The binder covered a mostly helical surface of actin-related protein 2/3 complex subunit 5 from Saccharomycetales, where leucine, methionine and tyrosine side chains lie among polar and charged ones. Every structure and effect described here was computed, and none rests on a binding measurement.

Target sequence: MSQIDFRRIDVDQYDPDSFISKEDLTPPCKPVSAAEQQQVATEIRGAISRGEAKAALPIALDFAPYGGDDKVKDAHLKSVIEVLSATKSAEIPSVVKALNKEQQDVLIKYLYKAMGSPQGQSQGVGAILLAWYEKTVDITGQGAVVRYMSDRRTV

The starting design, a 68-residue minibinder: SKRGINRLEFLFMYYEGQGDYENALKTAKEWIKLVEKEYPDPNTEESKLEREMSQRMLEKIEEKLANQ

Backbone model:
């Protein structure tokens, strides 16, 4: 796993492949089912197919399945990556500025998760994530990254 | 600035994930230099953490290159 996970778990352990005490360290979260994520994924794909990818991003970020199992979380990561990939690079600054602070914080979580994932390392996606990260942090400032580092909820 | 450190860290993740260990190495070296600049007192807890993290990633990439 990436070295970012060291920062999030450096008080608990130093093996990046072994995350400790998930239930003990994670705040209680509303359960999220695979069916709920599938419905959101369908809505997101519909928006992308209509050329409305930038409208899909707040929907994807608001859904963030903190209470989902790993399969739900990975499925939603795929949906977020689809939105980021479908958004034109020139639109990134305006899209990020239109997000509220909570949505910007969730976006940062997804950028780090995606870059550390096989999905984010597939052909061309890593460069998309780099562009999103640079333009997002230029807008949010470093405070959003600091909040990401201290937030125990995982996407 | 600390903003630059996080950008180098994110770029390192990219190169490492691509298996581009030569560019990951270059990025890790730049990262270490920036940590030393931004945390010049080596004895603060933040400095120790940042130096340890960046040095660990450099060693990881050097090991991967030695094993190619």
């Amino acid at each position: 796993m990436s070295q970012i996970d060291f920062r999030r778990i450096d008080v608990d352990q130093y093996d990046p492949d072994s995350f400790i005490s998930k239930e003990d360290l994670t705040p209680p979260c509303k359960p999220v089912s695979a069916a709920e994520q599938q419905q959101v994924a369908t809505e997101i794909r519909g928006a992308i197919s209509r050329g409305e990818a930038k409208a899909a991003l707040p929907i994807a970020l608001d859904f963030a399945p903190y209470g989902g199992d790993d399969k739900v979380k990975d499925a939603h990561l795929k949906s977020v990556i689809e939105v980021l990939s479908a958004t034109k690079s020139a639109e990134i600054p305006s899209v990020v500025k239109a997000l509220n602070k909570e949505q910007q914080d969730v976006l940062i979580k997804y950028l780090y998760k995606a870059m550390g994932s096989p999905q984010g390392q597939s052909q061309g996606v890593g460069a998309i994530l780099l562009a999103w990260y640079e333009k997002t942090v230029d807008i949010t400032g470093q405070g959003a990254v600091v909040r990401y580092m201290s937030d125990r909820r995982t996407v | 600035s600390k903003r630059g450190i996080n950008r180098l860290e994110f770029l390192f993740m990219y190169y490492e994930g691509q298996g581009d260990y030569e560019n990951a190495l270059k990025t890790a070296k730049e990262w270490i230099k920036l940590v030393e600049k931004e945390y010049p007192d080596p004895n603060t807890e933040e400095s120790k953490l940042e130096r340890e993290m960046s040095q660990r990633m450099l060693e990881k990439i050097e090991e991967k290159l030695a094993n190619q």

The binder laid its first helix along this surface, with further contacts from its third. Each step was made on the best design so far and compared with it.

The first step was E9H, in binder helix 1, where the glutamate lay against target R7 and formed a salt bridge with it. The mutation was predicted to be harmful. The variant could not be placed on the target with confidence, perhaps because a mostly neutral histidine offers an arginine no countercharge.

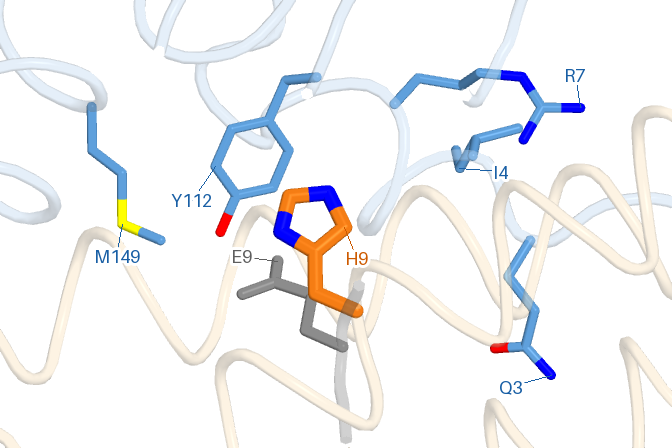
Binder E9H near target I4, R7 and Y112, with the old side chain gray, the new one orange and target residues blue, as in all the close-ups. Throughout, dashed lines are the polar contacts of just the one model drawn; a bond that most other predictions lack is treated as absent in the text.

E9L replaced the same salt-bridging glutamate with a hydrocarbon side chain. It scored far below the starting design, again without a reliable placement. Leucine can neither pair with the charge of target R7 nor accept a hydrogen bond from it, which may explain the result.

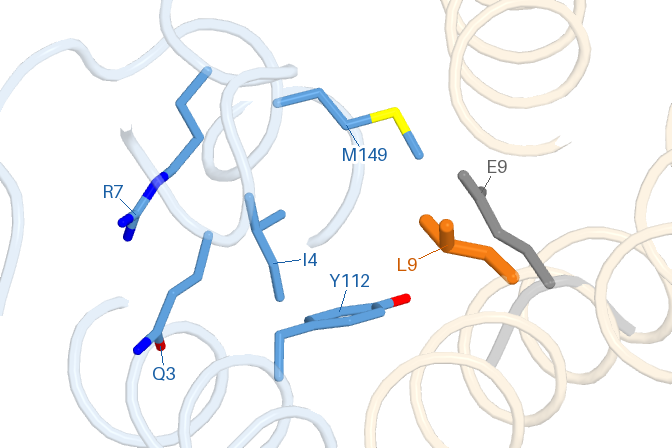
Binder E9L with target I4, R7 and Y112.

The next step combined Q18L and R56F. Binder Q18, in helix 1, made hydrogen bonds with target Q121 through both backbone and side chain, while R56 in helix 3 only grazed target F6 and Y14. The modelled interface deteriorated sharply, leaving the binder's position uncertain. Losing the glutamine's amide was a plausible cause, but neither mutation was tried alone.

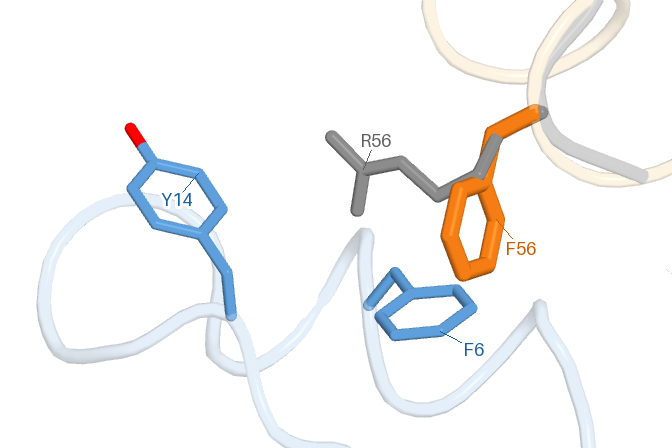
Binder R56F beside target F6 and Y14, with the variant laid onto the earlier design's pose.

W31R changed a tryptophan in binder helix 2 that made only glancing contact with target R7. This variant scored above the starting design and became the best so far. The new arginine sat near target R7, an unpromising meeting of like charges. Binder R56 gained contact with target F6 as M57 lost it, and E9 stopped packing against target R7 but kept its salt bridge. These contacts did not readily explain the gain.

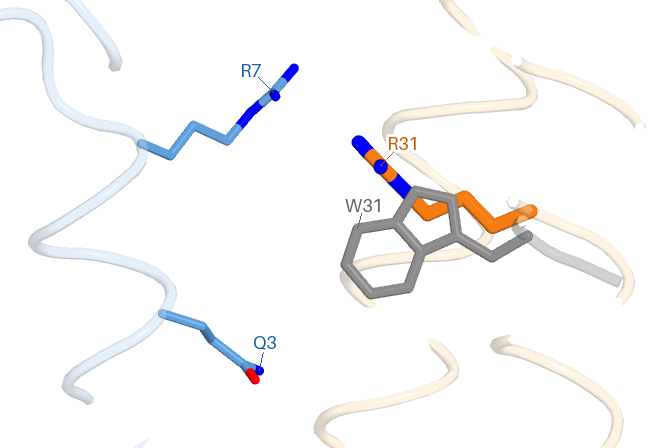
Binder W31R with target Q3 and R7.

F10Y and Y14E then altered two aromatic residues of binder helix 1. F10 nestled among target L111, Y112, M115, L130 and Y133, and binder Y14 rested on target M115, G126 and L130. The pair was expected to hurt badly. No dependable arrangement emerged. Both mutations brought polar groups to a greasy surface, where shedding water is costly, so either could have been responsible.

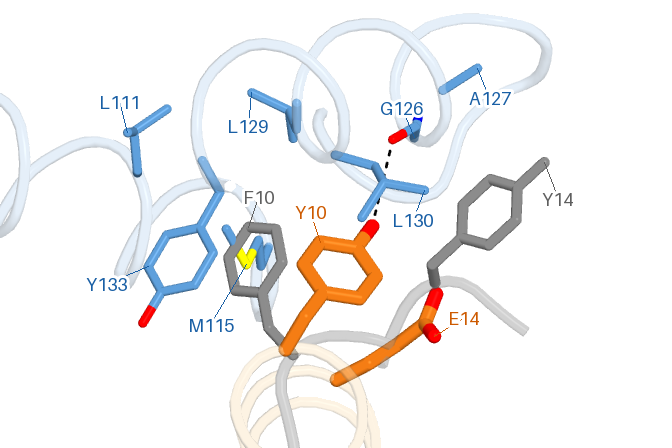
Binder F10Y and Y14E with target L111, M115, G126, L130 and Y133.

With M13F, a ring replaced the helix 1 methionine that touched target I4 and M115. The prediction was that this would be very harmful, and the binder's placement became unreliable. Both side chains are hydrophobic, so the likelier difficulty was shape: methionine can bend into a gap that a rigid ring cannot enter.

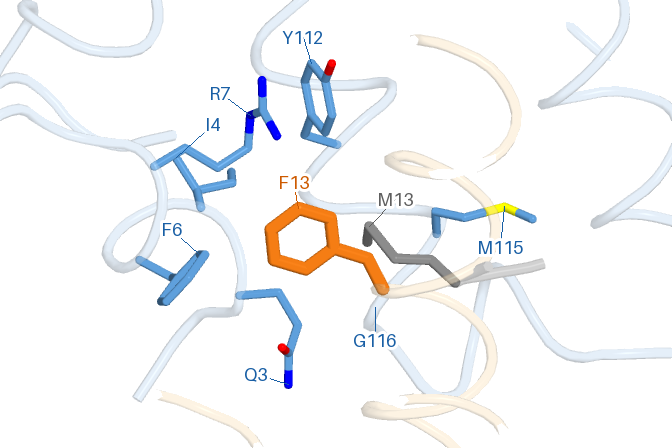
Binder M13F among target I4, Y112, M115 and G116.

Another step paired R7L with R31Y. The binder's R7, in helix 1, lay against target E134 and formed a salt bridge with D138, and binder R31 was close to the target's R7. The variant scored below the best design so far. It adopted a different pose, with L7 on target L130 and Y31 hydrogen-bonded to target Q142. These new contacts apparently did not make up for the arrangement they replaced.

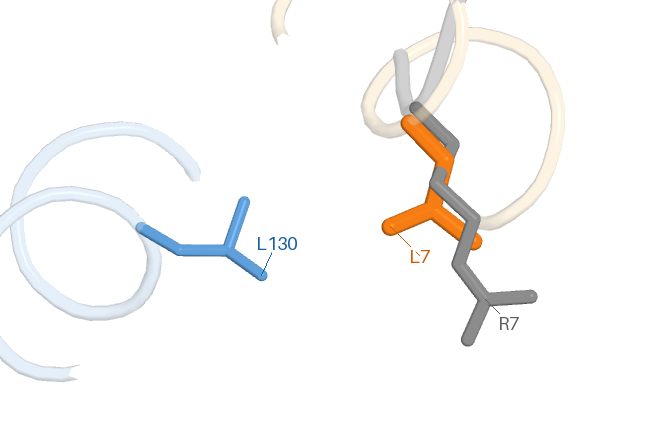
Binder R7L and target L130, with the old binder laid onto the new pose.

M53E put an acid into binder helix 3, where the methionine had lain across target Q3, F6 and R7. The modelled interface improved, and the mutation was carried forward alongside W31R. Yet E53 made no consistent contact with the target. Binder E9 also lost its salt bridge, M13 left target I4, and R31 was no longer close to target R7. Easing that repulsion, or adding negative charge near the target arginine, may have helped, but the contacts gave no clear answer.

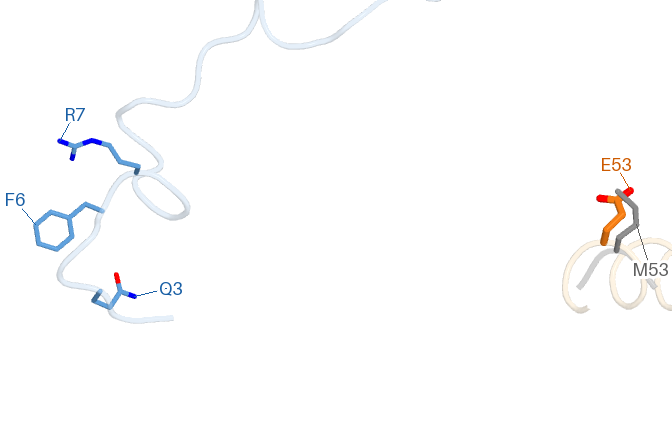
Binder M53E with target Q3, F6 and R7.

R7L returned, this time with M57Y. Binder R7 now both touched and paired with target E134, whereas M57 in helix 3 had no lasting partner on the target. The result fell far below the best design so far, with no trustworthy placement. Both variants carrying L7 had lost an arginine facing acidic target residues, but each had a second mutation that could share the blame.

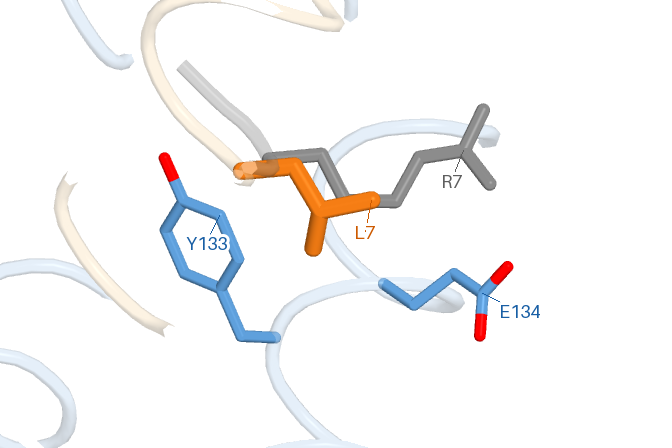
Binder R7L beside target Y133 and E134.

N6Q lengthened an amide side chain in binder helix 1 that hydrogen-bonded to target Q142 and touched V145. It was expected to hurt. The glutamine lay against both target residues without making the hydrogen bond, although binder F10 gained contact with target L129. The extra methylene may have carried the amide out of position without adding enough packing in return.

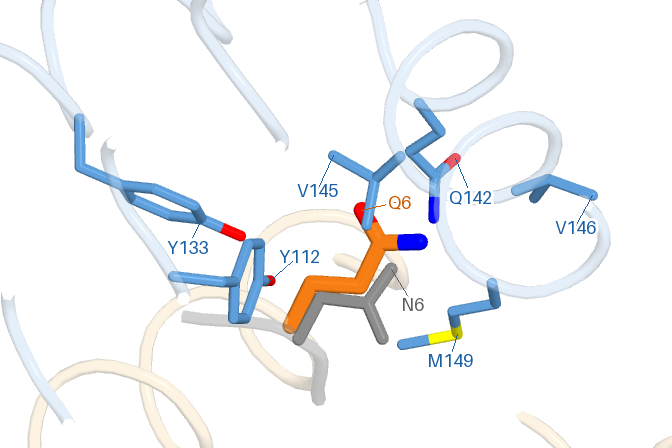
Binder N6Q with target Y133, Q142, V145 and M149.

F10M exchanged the binder ring held among target L111, Y112, M115, L130 and Y133 for a flexible chain. The modelled interface deteriorated greatly. Methionine still reached target Y112, M115 and Y133, but missed L111 and L130. Hydrophobicity alone was evidently insufficient, and the pocket probably needed the breadth of a flat ring to fill it.

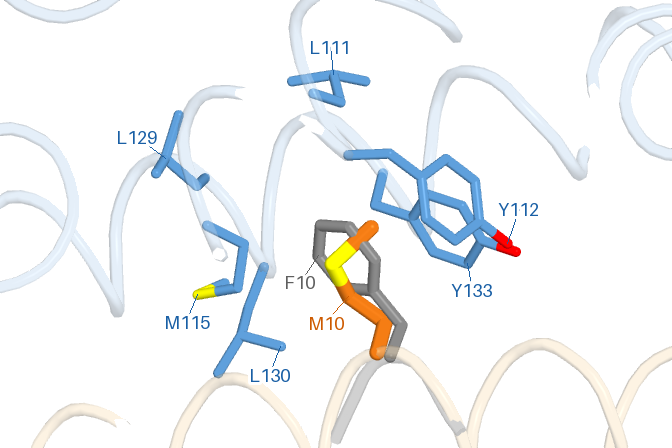
Binder F10M among target L111, Y112, M115, L130 and Y133.

F10W and G17M enlarged two residues of binder helix 1, the phenylalanine in that pocket and a glycine that just brushed target Q121. Together they were predicted to be very harmful, and no convincing pose was found. Added bulk at either site could have held the helix away from the target.

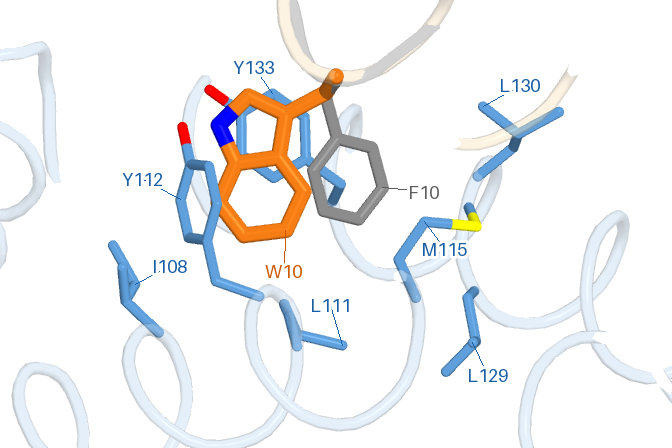
Binder F10W with target L111, Y112, M115, L130 and Y133, the variant laid onto the earlier design's pose.

The following step made F10W alone, replacing the same binder ring between the target's leucines, tyrosines and methionine. It too scored far below the best design so far and could not be placed reliably. Tryptophan was thus enough to do the damage, probably because its double ring was too large for the pocket. The effect of G17M remained unknown.

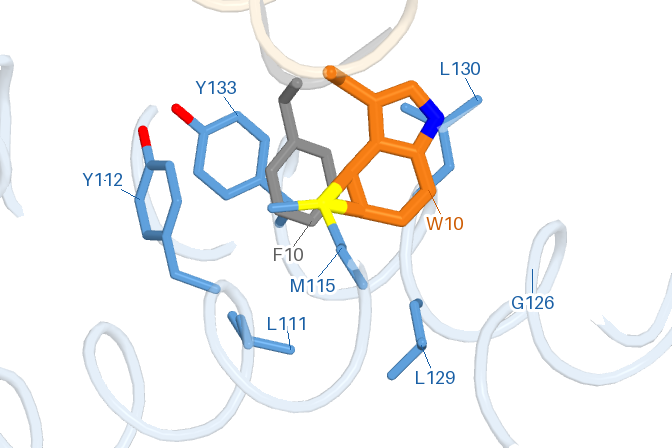
Binder F10W with target L111, Y112, M115, L129, L130 and Y133.

M13F was tried again, now that the binder methionine rested on target Y112 and M115. Once more it was expected to hurt severely, and the pose was left in doubt. The same result in two backgrounds supported the idea that this space suited a slim, adaptable side chain.

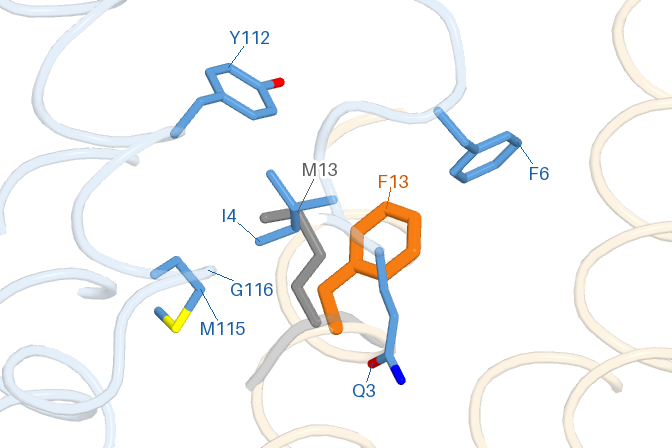
Binder M13F near target Y112, M115 and G116.

R3I and N6H came together near the start of binder helix 1. R3 touched target D138 and Q142 and formed a salt bridge with the aspartate, while N6 had its hydrogen bond to target Q142 and its contact with V145. The pair was predicted to be helpful and joined the best design so far.

Binder I3 settled on target V137 and Q142. H6 lay against target V145 and M149, and its backbone hydrogen-bonded to target Y133. Elsewhere, binder F10 reached target L129, E9 regained its salt bridge with target R7, and E53 came to rest against that arginine. A branched hydrocarbon and a flat ring plausibly covered this partly nonpolar patch well enough to outweigh the lost polar bonds, though neither mutation could be credited separately.

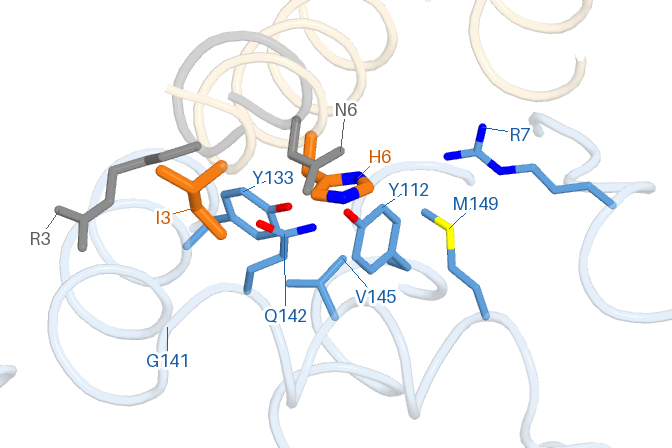
Binder R3I and N6H with target Y133, Q142, V145 and M149.

F10L and L11M changed neighbors in binder helix 1. F10 by now touched target L111, Y112, M115, L129, L130 and Y133, and L11 lay on target L130. The modelled interface deteriorated markedly. M11 kept its contact, but L10 missed target L111 and L129, and the pose shifted. Binder H6 lost its hydrogen bond, and E9 and E53 let go of target R7. As with F10M, an underfilled pocket was a likely cause, although L11M may have contributed.

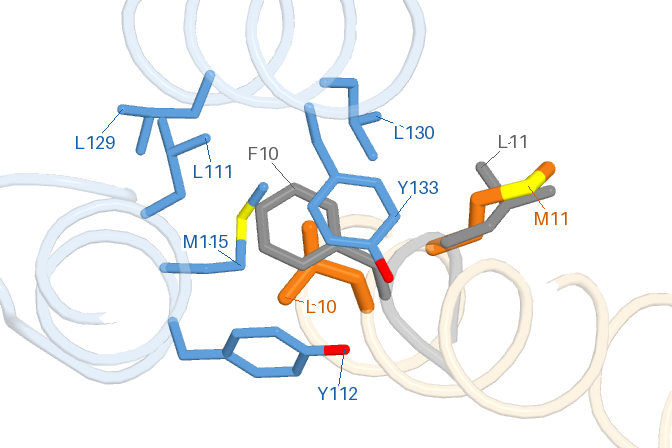
Binder F10L and L11M with target L111, Y112, M115, L129 and L130.

Y14N shortened the binder tyrosine that covered target M115, G126 and L130. The variant scored below the best design so far. Asparagine still touched target M115 and L130 but not G126, and binder H6 lost contact with target M149. A glycine leaves a flat, open spot on a helix, which a ring probably covered better than a small polar amide.

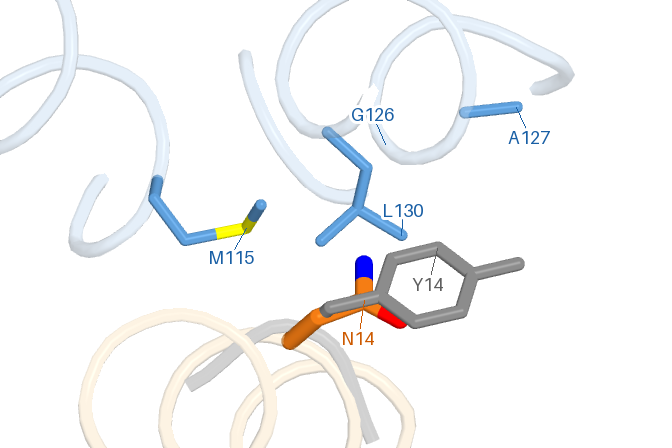
Binder Y14N with target M115, G126, A127 and L130.

Y14W was combined with E53F, changing that same tyrosine over target M115, G126 and L130, and the helix 3 glutamate lying against target R7. This was expected to hurt a great deal. Binder W14 retained the tyrosine's partners, while F53 lay on target F6 instead of R7. Removing an acid from beside the arginine may have mattered, as may the tryptophan's bulk, but the contacts could not decide between them.

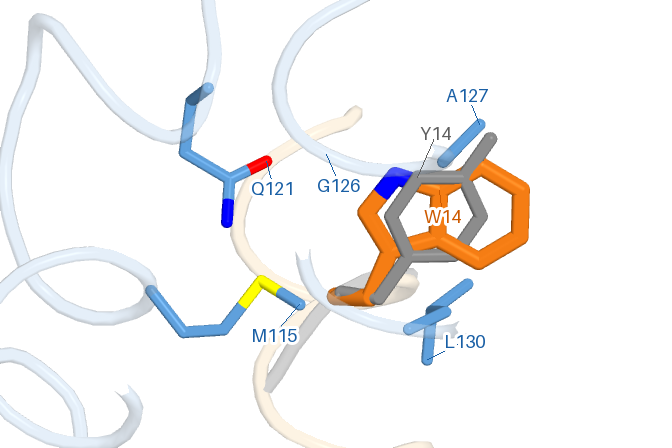
Binder Y14W with target M115, Q121, G126 and L130.

The best design overall carried R3I, N6H, W31R and M53E. It scored far above the starting design, and its interface was predicted with confidence.

Final sequence: SKIGIHRLEFLFMYYEGQGDYENALKTAKERIKLVEKEYPDPNTEESKLEREESQRMLEKIEEKLANQ

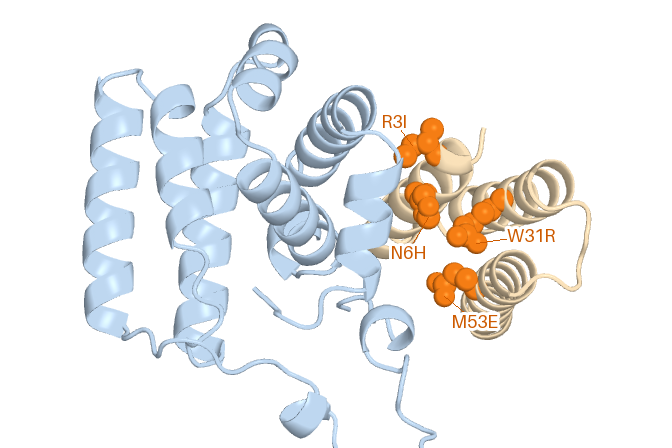
The whole final complex, with the target pale blue, the binder pale orange and the side chains that differ from the start as orange spheres.

The predictions favored a binder whose first helix fitted the target's hydrophobic surface closely. Binder position 10 wanted phenylalanine in the pocket formed by target L111, Y112, M115, L129, L130 and Y133. Methionine and tryptophan each did much worse there, as did pairs containing leucine or tyrosine. Beside it, the models preferred flexible methionine to phenylalanine at 13 and tyrosine to asparagine at 14, with L11 resting on target L130. Isoleucine at 3 and histidine at 6 were favored as a pair over target V137, Q142, V145 and M149.

Around the edge, the predictions favored acids near target R7, with binder E9 and E50 forming salt bridges and E53 alongside. Arginine was preferred to tryptophan at binder position 31, for unclear reasons. Binder Q18, hydrogen-bonded to target Q121, and binder R7 seemed worth keeping, though both were changed only in pairs. The changes to avoid, on these predictions, were resizing the ring at 10, crowding 13, shrinking 14 and trading the charge at 9 for a neutral side chain.